# A minibinder against a bacterial DNA starvation/stationary phase protection protein

An aspartate in a long target loop marks this site, its carboxylate within reach of several binder side chains at once. The target is a bacterial DNA starvation/stationary phase protection protein. Every structure and binding effect here is computed, and nothing has been measured.

Target sequence: MAQTTTREANKENERTQKARLRTPTGFKEEEAKEIAKQLNGVLADCFTLYLKAKNFHWHLSGPHFRDYHLLFEEQAQEIFRMIDPLAERVRRVGSTTIRSIGDIVRLQKLDDNNADFVEAADMLEELIEDNQILLARLRDARSCCEEYEDVGSTSLLEEWIDQTEKRIWFLYETSRPHLSGGH

Starting binder: GPAPLNREENLARLDAVRRSAERQDSGILRRLARYVEEAIEEADTSEDFIRRIAARAEESLGPEDRRAFYRRLHRFFGADPDIAPPIYALIRQ

The predicted pose of the binder on its target:
Amino acid sequence: MAQTTTREANKENERTQKARLRTPTGFKEEEAKEIAKQLNGVLADCFTLYLKAKNFHWHLSGPHFRDYHLLFEEQAQEIFRMIDPLAERVRRVGSTTIRSIGDIVRLQKLDDNNADFVEAADMLEELIEDNQILLARLRDARSCCEEYEDVGSTSLLEEWIDQTEKRIWFLYETSRPHLSGGH
Amino acid sequence: GPAPLNREENLARLDAVRRSAERQDSGILRRLARYVEEAIEEADTSEDFIRRIAARAEESLGPEDRRAFYRRLHRFFGADPDIAPPIYALIRQ
């Protein structure tokens, strides 16, 4: 009479497999899950914004080509450097991270831009908007991590918040209209 | 232009707008989804499609908000060569 059902056997197998990627931490399982959810969301948008910055870098044209081409590449590389530290932090808090382009699509908040042509001024404006969305997401992640006393995550997030604000500043100053008598 | 509307692609793009509006909790994207849905149901051509969307935006939005709206429209629909040029004309006005 007390036979293990197929459903019960499957649940037991899943618990065993999840244990293989567990990391000793000071976080409760629920806390680690919530922290990882926030960090994985930021990570998905880092992938998305990296690709968009490269897209604009590749498809740029016009009179300010060199300045924008170099700026977009510099910012793409800065965003790319966040990716590995983000993913590894998720693992250090005891959770798992993004495995595929499909996971990025499910988690990204930013929008893709597949338009055939985008003017350079519109590229700047879109990158400003996307960095502002990423900034808000970074701040939300930091607040979540702070609530659970995840100092390792808040330290990383605070650095990336400052970098993101700097990227917005450079894009904004680059986008300002030329004024008579100025440069 | 006068090219027939590609309903399957535009419905897929509408779905992308709807998902983005939810992800971002965005009033401007919810408005975009609404106007696109109406235009897909009524328009026969790419030109008519954009004209109907622009008419709705002009009724409801001031100039600054219309420009932001048209930039979102271009972001989602600007891969279609029949739709993209009229959208850019709206952005620049």

Residues numbered above 100 are the target's; the rest are the binder's unless stated otherwise. The aspartate, Asp111, initially meets helices 1 and 4 of the binder. Helices 4 and 5 also reach further along its loop and to an acidic target helix bearing Asp122, Glu125, Glu126 and Glu129. Each round mutates the incumbent, the best design so far.

## Round 1: p.Gln24Met/p.Arg71Tyr/p.Arg72Asn/p.Ala79Lys

If you make these mutations, predicted binding goes down. Gln24 loses the amide that hydrogen-bonds to Asp111 and the Lys109 backbone, both arginines lose the charge that pairs with the acidic helix, and Ala79 grows beside Asn114. The variant has no reliable placement, and no single cause stands out.

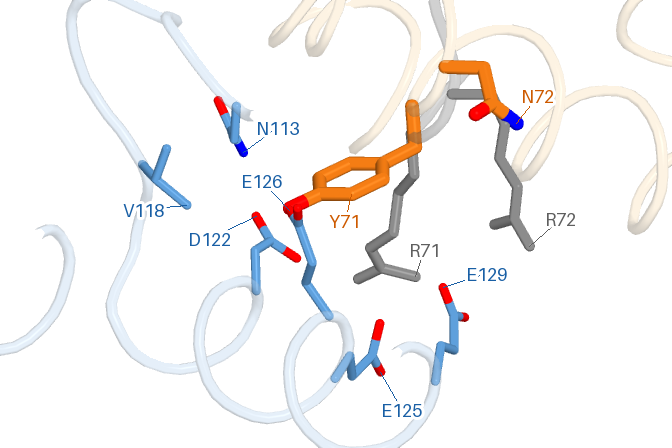
p.Arg71Tyr/p.Arg72Asn near target Asp122, Glu125 and Glu129, with old side chains gray, new ones orange and target residues blue. Each close-up shows one of several predicted models, with close polar atoms joined by dashes; the text counts only contacts that most of the models share.

## Round 2: p.Ser20Lys

After p.Ser20Lys, the binder is predicted to bind more tightly. On helix 1, serine's hydrogen bond to Asp111 gives way to a salt bridge and a hydrogen bond to the Leu110 backbone. Lysine's reach and charge probably outweigh the links that Arg23 and Gln24 lose to Asp111. This becomes the incumbent.

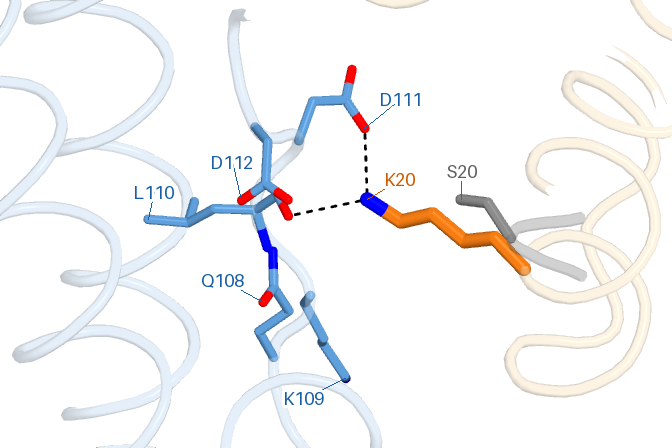
p.Ser20Lys near target Leu110 and Asp111, with the old binder overlaid on the new pose.

## Round 3: p.Arg23Phe/p.Arg67Met/p.Arg71Asn/p.Arg75Gln

Following these mutations, the binder is predicted to bind far less tightly. Arg23 rests against Arg106, while the helix 4 arginines form salt bridges along the acidic helix. Neutral replacements cannot pair charges, which may explain why no dependable pose emerges.

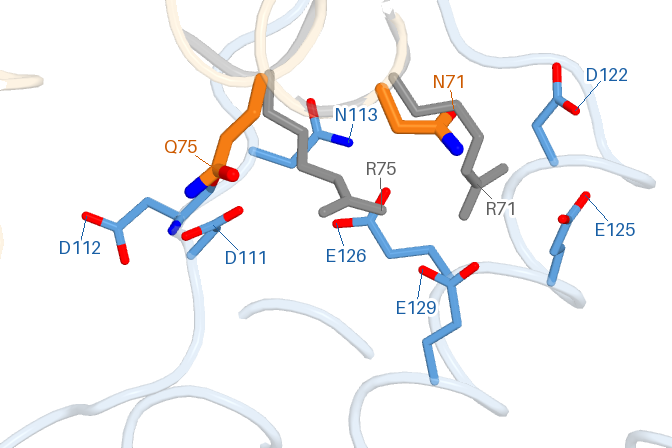
p.Arg75Gln/p.Arg71Asn overlaid on the earlier pose, near target Glu125, Glu126 and Glu129.

## Round 4: p.Arg23Val/p.Arg72Met

The predicted interface for this pair is far worse than the incumbent's. Val23 still contacts Arg106, but Met72 only grazes Asp111, where arginine forms a salt bridge. Losing that polar partner may matter, as may removing positive charge near an acidic surface.

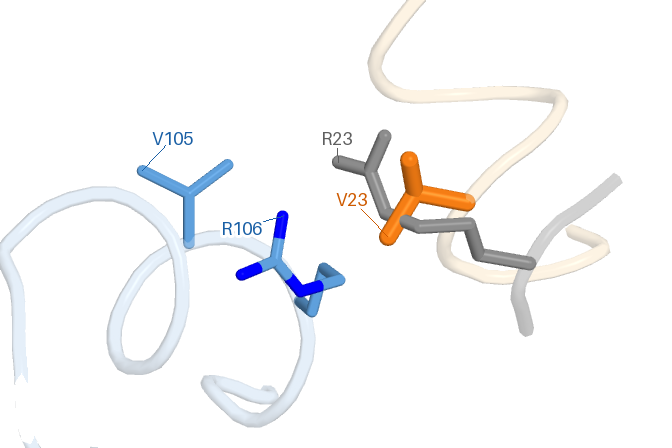
p.Arg23Val beside target Val105 and Arg106.

## Round 5: p.Arg67Gln/p.Tyr88Glu

If you make this pair, predicted binding drops sharply, leaving the pose uncertain. Arg67 bridges Asp122 and Glu125. Tyr88, on helix 5, lies against Phe117 and hydrogen-bonds to Asp122 and the Glu119 backbone. Glutamate removes that ring and probably repels the nearby acids.

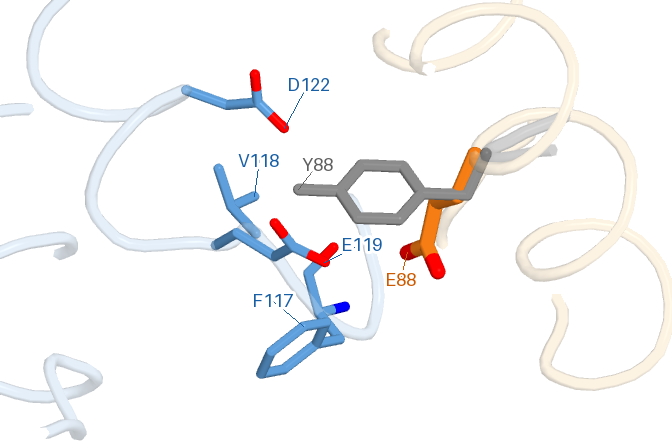
p.Tyr88Glu overlaid on the earlier pose, near target Phe117, Glu119 and Asp122.

## Round 6: p.Ala79Gly

After p.Ala79Gly, the binder is expected to bind about as before. This loop alanine leans on Asn114, whereas glycine only brushes Asn114 through Asp116. The methyl group seems to contribute little, and the incumbent stays.

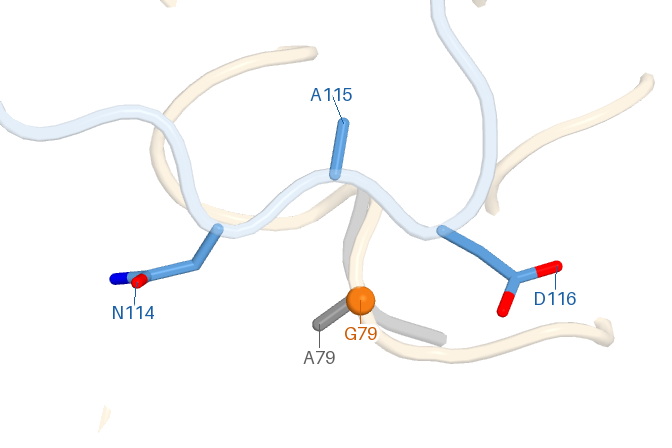
p.Ala79Gly beside target Asn114, Ala115 and Asp116.

## Round 7: p.Arg23Leu/p.Arg71Leu/p.Arg75Glu/p.Phe76Leu

Following these mutations, the binder is expected to bind much more weakly, with no trustworthy pose. Leucines replace the residues contacting Arg106, Glu125 and Asp111. Glu75 reverses a charge that pairs with Asp111, Glu126 and Glu129, so repulsion is a plausible contributor.

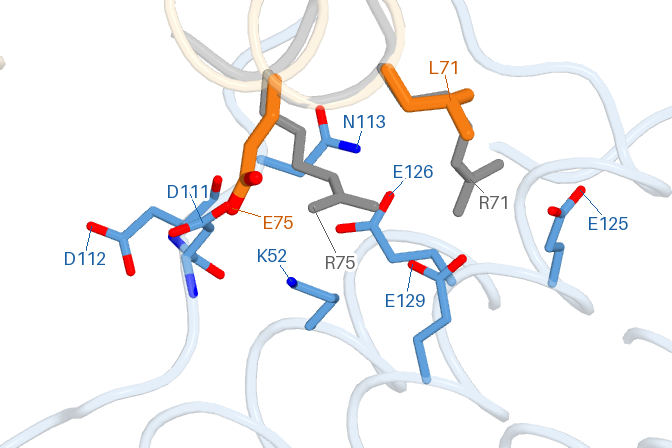
p.Arg75Glu/p.Arg71Leu overlaid on the earlier pose, near target Glu125, Glu126 and Glu129.

## Round 8: p.His74Asn

The interface with p.His74Asn is predicted to be worse than the incumbent's. On helix 4, His74 sits against Ala115 and hydrogen-bonds to the Phe117 backbone. Asparagine hardly reaches either, and Arg67 loses its bridge to Glu125. The ring's size probably matters alongside its polarity.

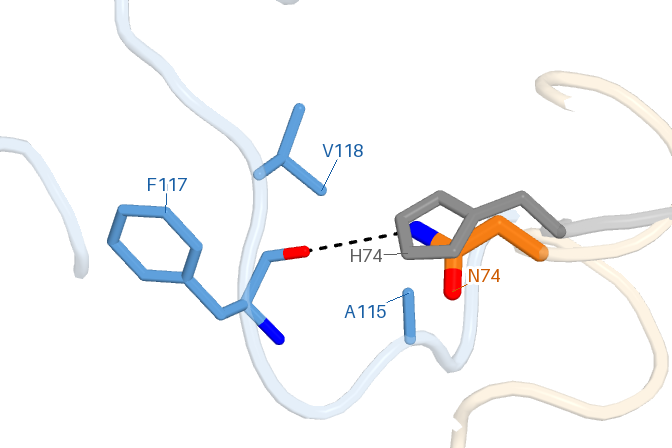
p.His74Asn beside target Ala115 and Phe117.

## Round 9: p.Arg30Asp/p.Arg72Gln/p.Phe76Tyr/p.Arg92Lys

If you make these mutations, predicted binding goes up. Tyr76 keeps phenylalanine's contact with Asp111 and adds a hydrogen bond, while Gln72 hydrogen-bonds to that aspartate in place of a salt bridge. Lys92 preserves the bridges to Glu119 and Asp122, and position 30 has no stable contact either way. Neutral donors may suit Asp111 here, although no mutation is isolated. All four carry forward.

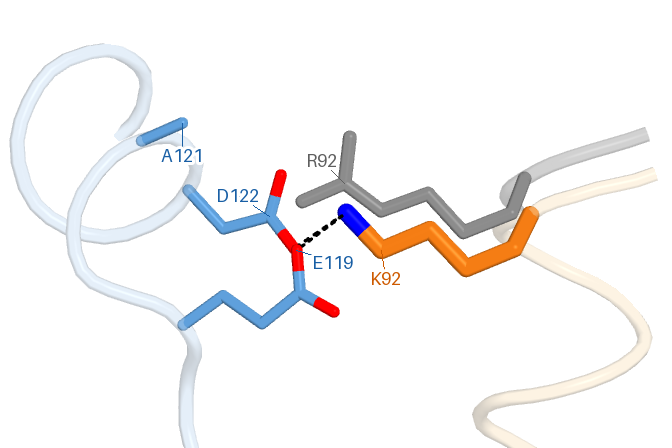
p.Arg92Lys beside target Glu119 and Asp122.

## Round 10: p.Arg23Met/p.Tyr76Val/p.Ala79Ser/p.Lys92Gly

After these mutations, the binder is predicted to bind far more loosely. Met23 contacts Val105 as well as Arg106, but Ser79 only skims the target loop. Val76 abandons Asp111, Gly92 cannot form salt bridges, and Lys20 lets go of Asp111 too. These lost polar contacts plausibly add up.

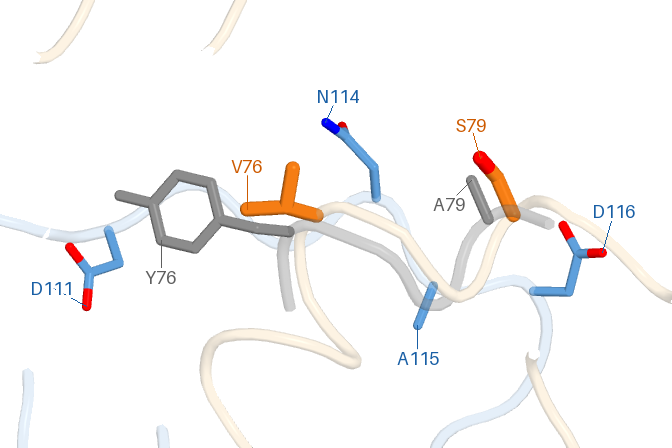
p.Ala79Ser/p.Tyr76Val near target Asp111 and Asn114.

## Round 11: p.Arg71Met/p.Arg75Lys/p.Tyr76Met/p.Tyr88His

Following these mutations, the binder is predicted to hold far less tightly, and its placement is unclear. Met71 cannot bridge Glu125 and Glu129, and the tyrosine hydroxyls facing Asp111 and Asp122 disappear. Lys75 keeps its charge near Glu126, so this round cannot show whether lysine suffices there.

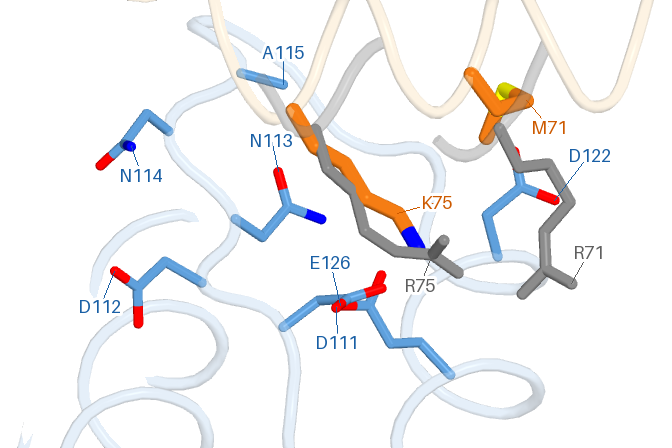
p.Arg75Lys/p.Arg71Met near target Asn113, Asp122 and Glu126.

## Round 12: p.Arg71His/p.Lys92Arg

The modelled interface for this pair is worse than the incumbent's. His71 touches Asp122 but gives up arginine's bridges to Glu125 and Glu129, whereas Arg92 retains lysine's partners. The shorter, mostly neutral histidine is the likelier cause.

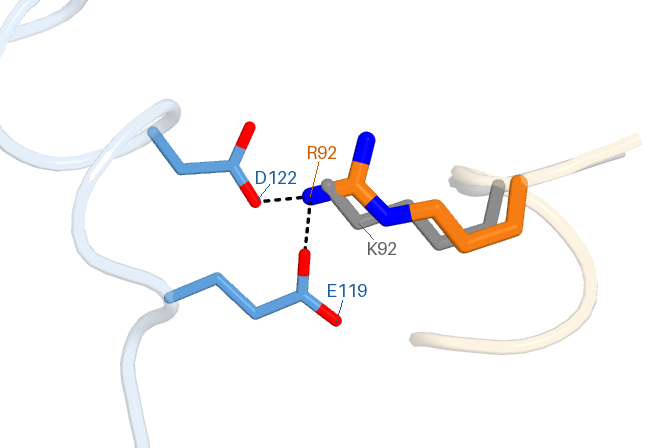
p.Lys92Arg beside target Glu119 and Asp122.

## Round 13: p.Asp25Gly/p.Leu29His

If you make this pair, predicted binding rises. On helix 2, Leu29 only grazes Asp111, while histidine hydrogen-bonds to it. Loop position 25 has no lasting contact before or after, yet Lys20 gains hydrogen bonds to the Gln108 and Lys109 backbone. The new donor, the lost negative charge or a more flexible loop could each help. Both mutations enter the incumbent.

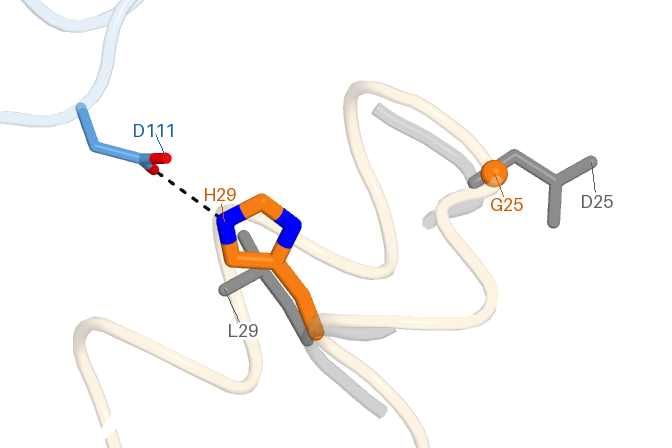
p.Leu29His/p.Asp25Gly with target Asp111.

## Round 14: p.Gln72Arg/p.His74Asn

After this pair, the binder is expected to bind much more loosely. Arg72 replaces a hydrogen bond with salt bridges to Asp111 and Glu129, but Asn74 again loses its hold on Ala115 and Phe117. Added salt bridges apparently do not make up for that loss.

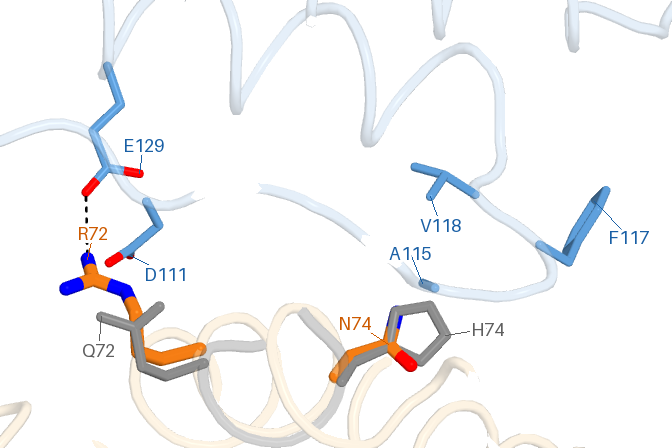
p.His74Asn/p.Gln72Arg near target Asp111, Ala115, Phe117 and Glu129.

## Round 15: p.Ala84Lys

Following p.Ala84Lys, the binder is expected to bind far less tightly, without a credible pose. Ala84, on helix 5, only just reaches Asp116, and that slight contact does not explain the result. Lysine may be too bulky here despite its complementary charge.

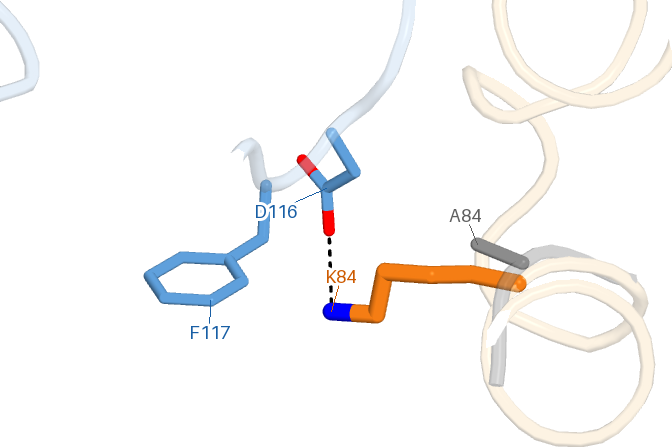
p.Ala84Lys beside target Asp116 and Phe117.

## Round 16: p.Gln72Arg/p.Lys92Arg

The predicted interface for this pair is worse than the incumbent's. Arg72 trades a hydrogen bond to Asp111 for a salt bridge, and Arg92 keeps its bridges but fits less closely against Glu119. Lys20 loses Gln108 and Ala79 loses Asn114, suggesting that the larger side chains disturb the fit.

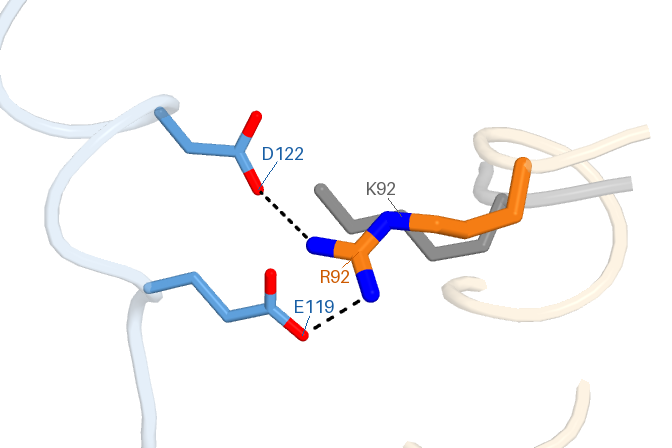
p.Lys92Arg near target Glu119 and Asp122.

## Round 17: p.Arg23His/p.Arg67Ile/p.Arg75Glu/p.Tyr76His

If you make these mutations, predicted binding falls steeply and no pose is convincing. Histidines replace the residues against Arg106 and Asp111, and Ile67 cannot bridge Asp122 and Glu125. Glu75 probably repels Glu126 and Glu129, even with the target's Lys52 nearby.

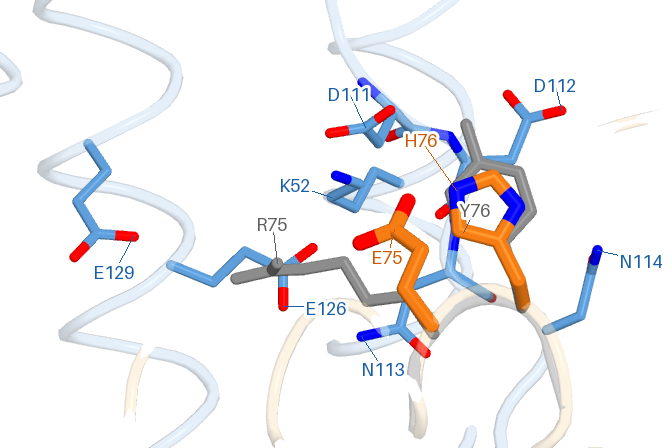
p.Arg75Glu/p.Tyr76His overlaid on the earlier pose, near target Lys52, Asp111, Glu126 and Glu129.

## Round 18: p.Lys20Ser/p.His74Asn

After this pair, the binder is predicted to bind far more loosely. Ser20 scarcely reaches Asp111 and forfeits lysine's hydrogen bonds to the backbone of Gln108 through Leu110. Asn74 slips from Ala115 and Phe117. Rounds 2 and 8 suggest that both mutations contribute.

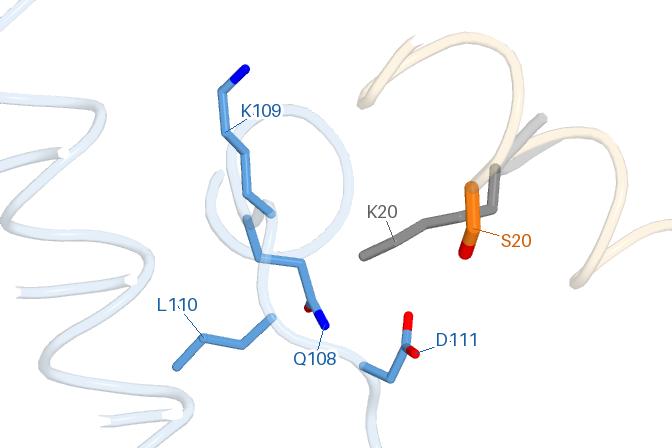
p.Lys20Ser beside target Gln108, Lys109, Leu110 and Asp111.

## The resulting design

The best design comes from round 13 and carries p.Ser20Lys/p.Asp25Gly/p.Leu29His/p.Arg30Asp/p.Arg72Gln/p.Phe76Tyr/p.Arg92Lys. It is predicted to bind far better than the starting binder, with a confidently modelled interface.

Final binder: GPAPLNREENLARLDAVRRKAERQGSGIHDRLARYVEEAIEEADTSEDFIRRIAARAEESLGPEDRRAFYRQLHRYFGADPDIAPPIYALIKQ

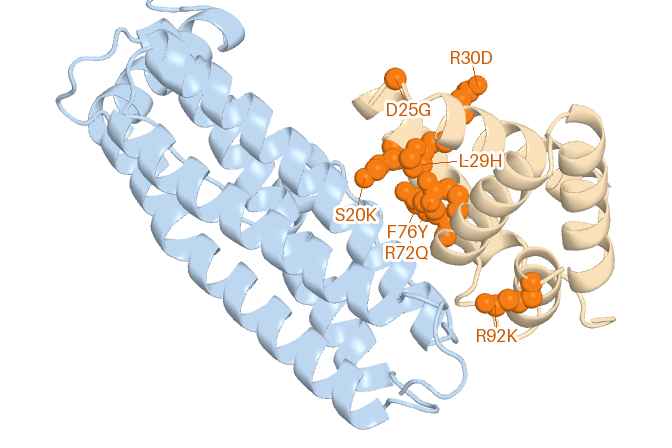
The final complex, with the target pale blue, the binder pale orange and side chains that differ from the start as orange spheres.

## What this target wants

The predictions favor surrounding Asp111 with hydrogen-bond donors: a long, charged Lys20 that also reaches the loop backbone, together with His29, Gln72 and Tyr76. Further along that loop, they favor the His74 ring against Ala115 and Phe117, and a small residue at 84. Position 79 tolerates alanine or glycine. Single mutations support the choices at 20, 74, 79 and 84; the rest are inferred from contacts and combined changes.

Toward the acidic helix and Glu119, the predictions favor positive charge from Arg67, Arg71, Arg75 and Lys92, with Tyr88 supplying an aromatic face and hydrogen bonds. Arg23 is also worth keeping, since every variant replacing it fares far worse, though always with other mutations.

Avoid acidic residues at 75 and 88, stripping charge from 67, 71 or 75, and shortening 20 or 74. Extra positive charge is not automatically favored either: lysine at 84 and the variants restoring Arg72 all lower predicted binding.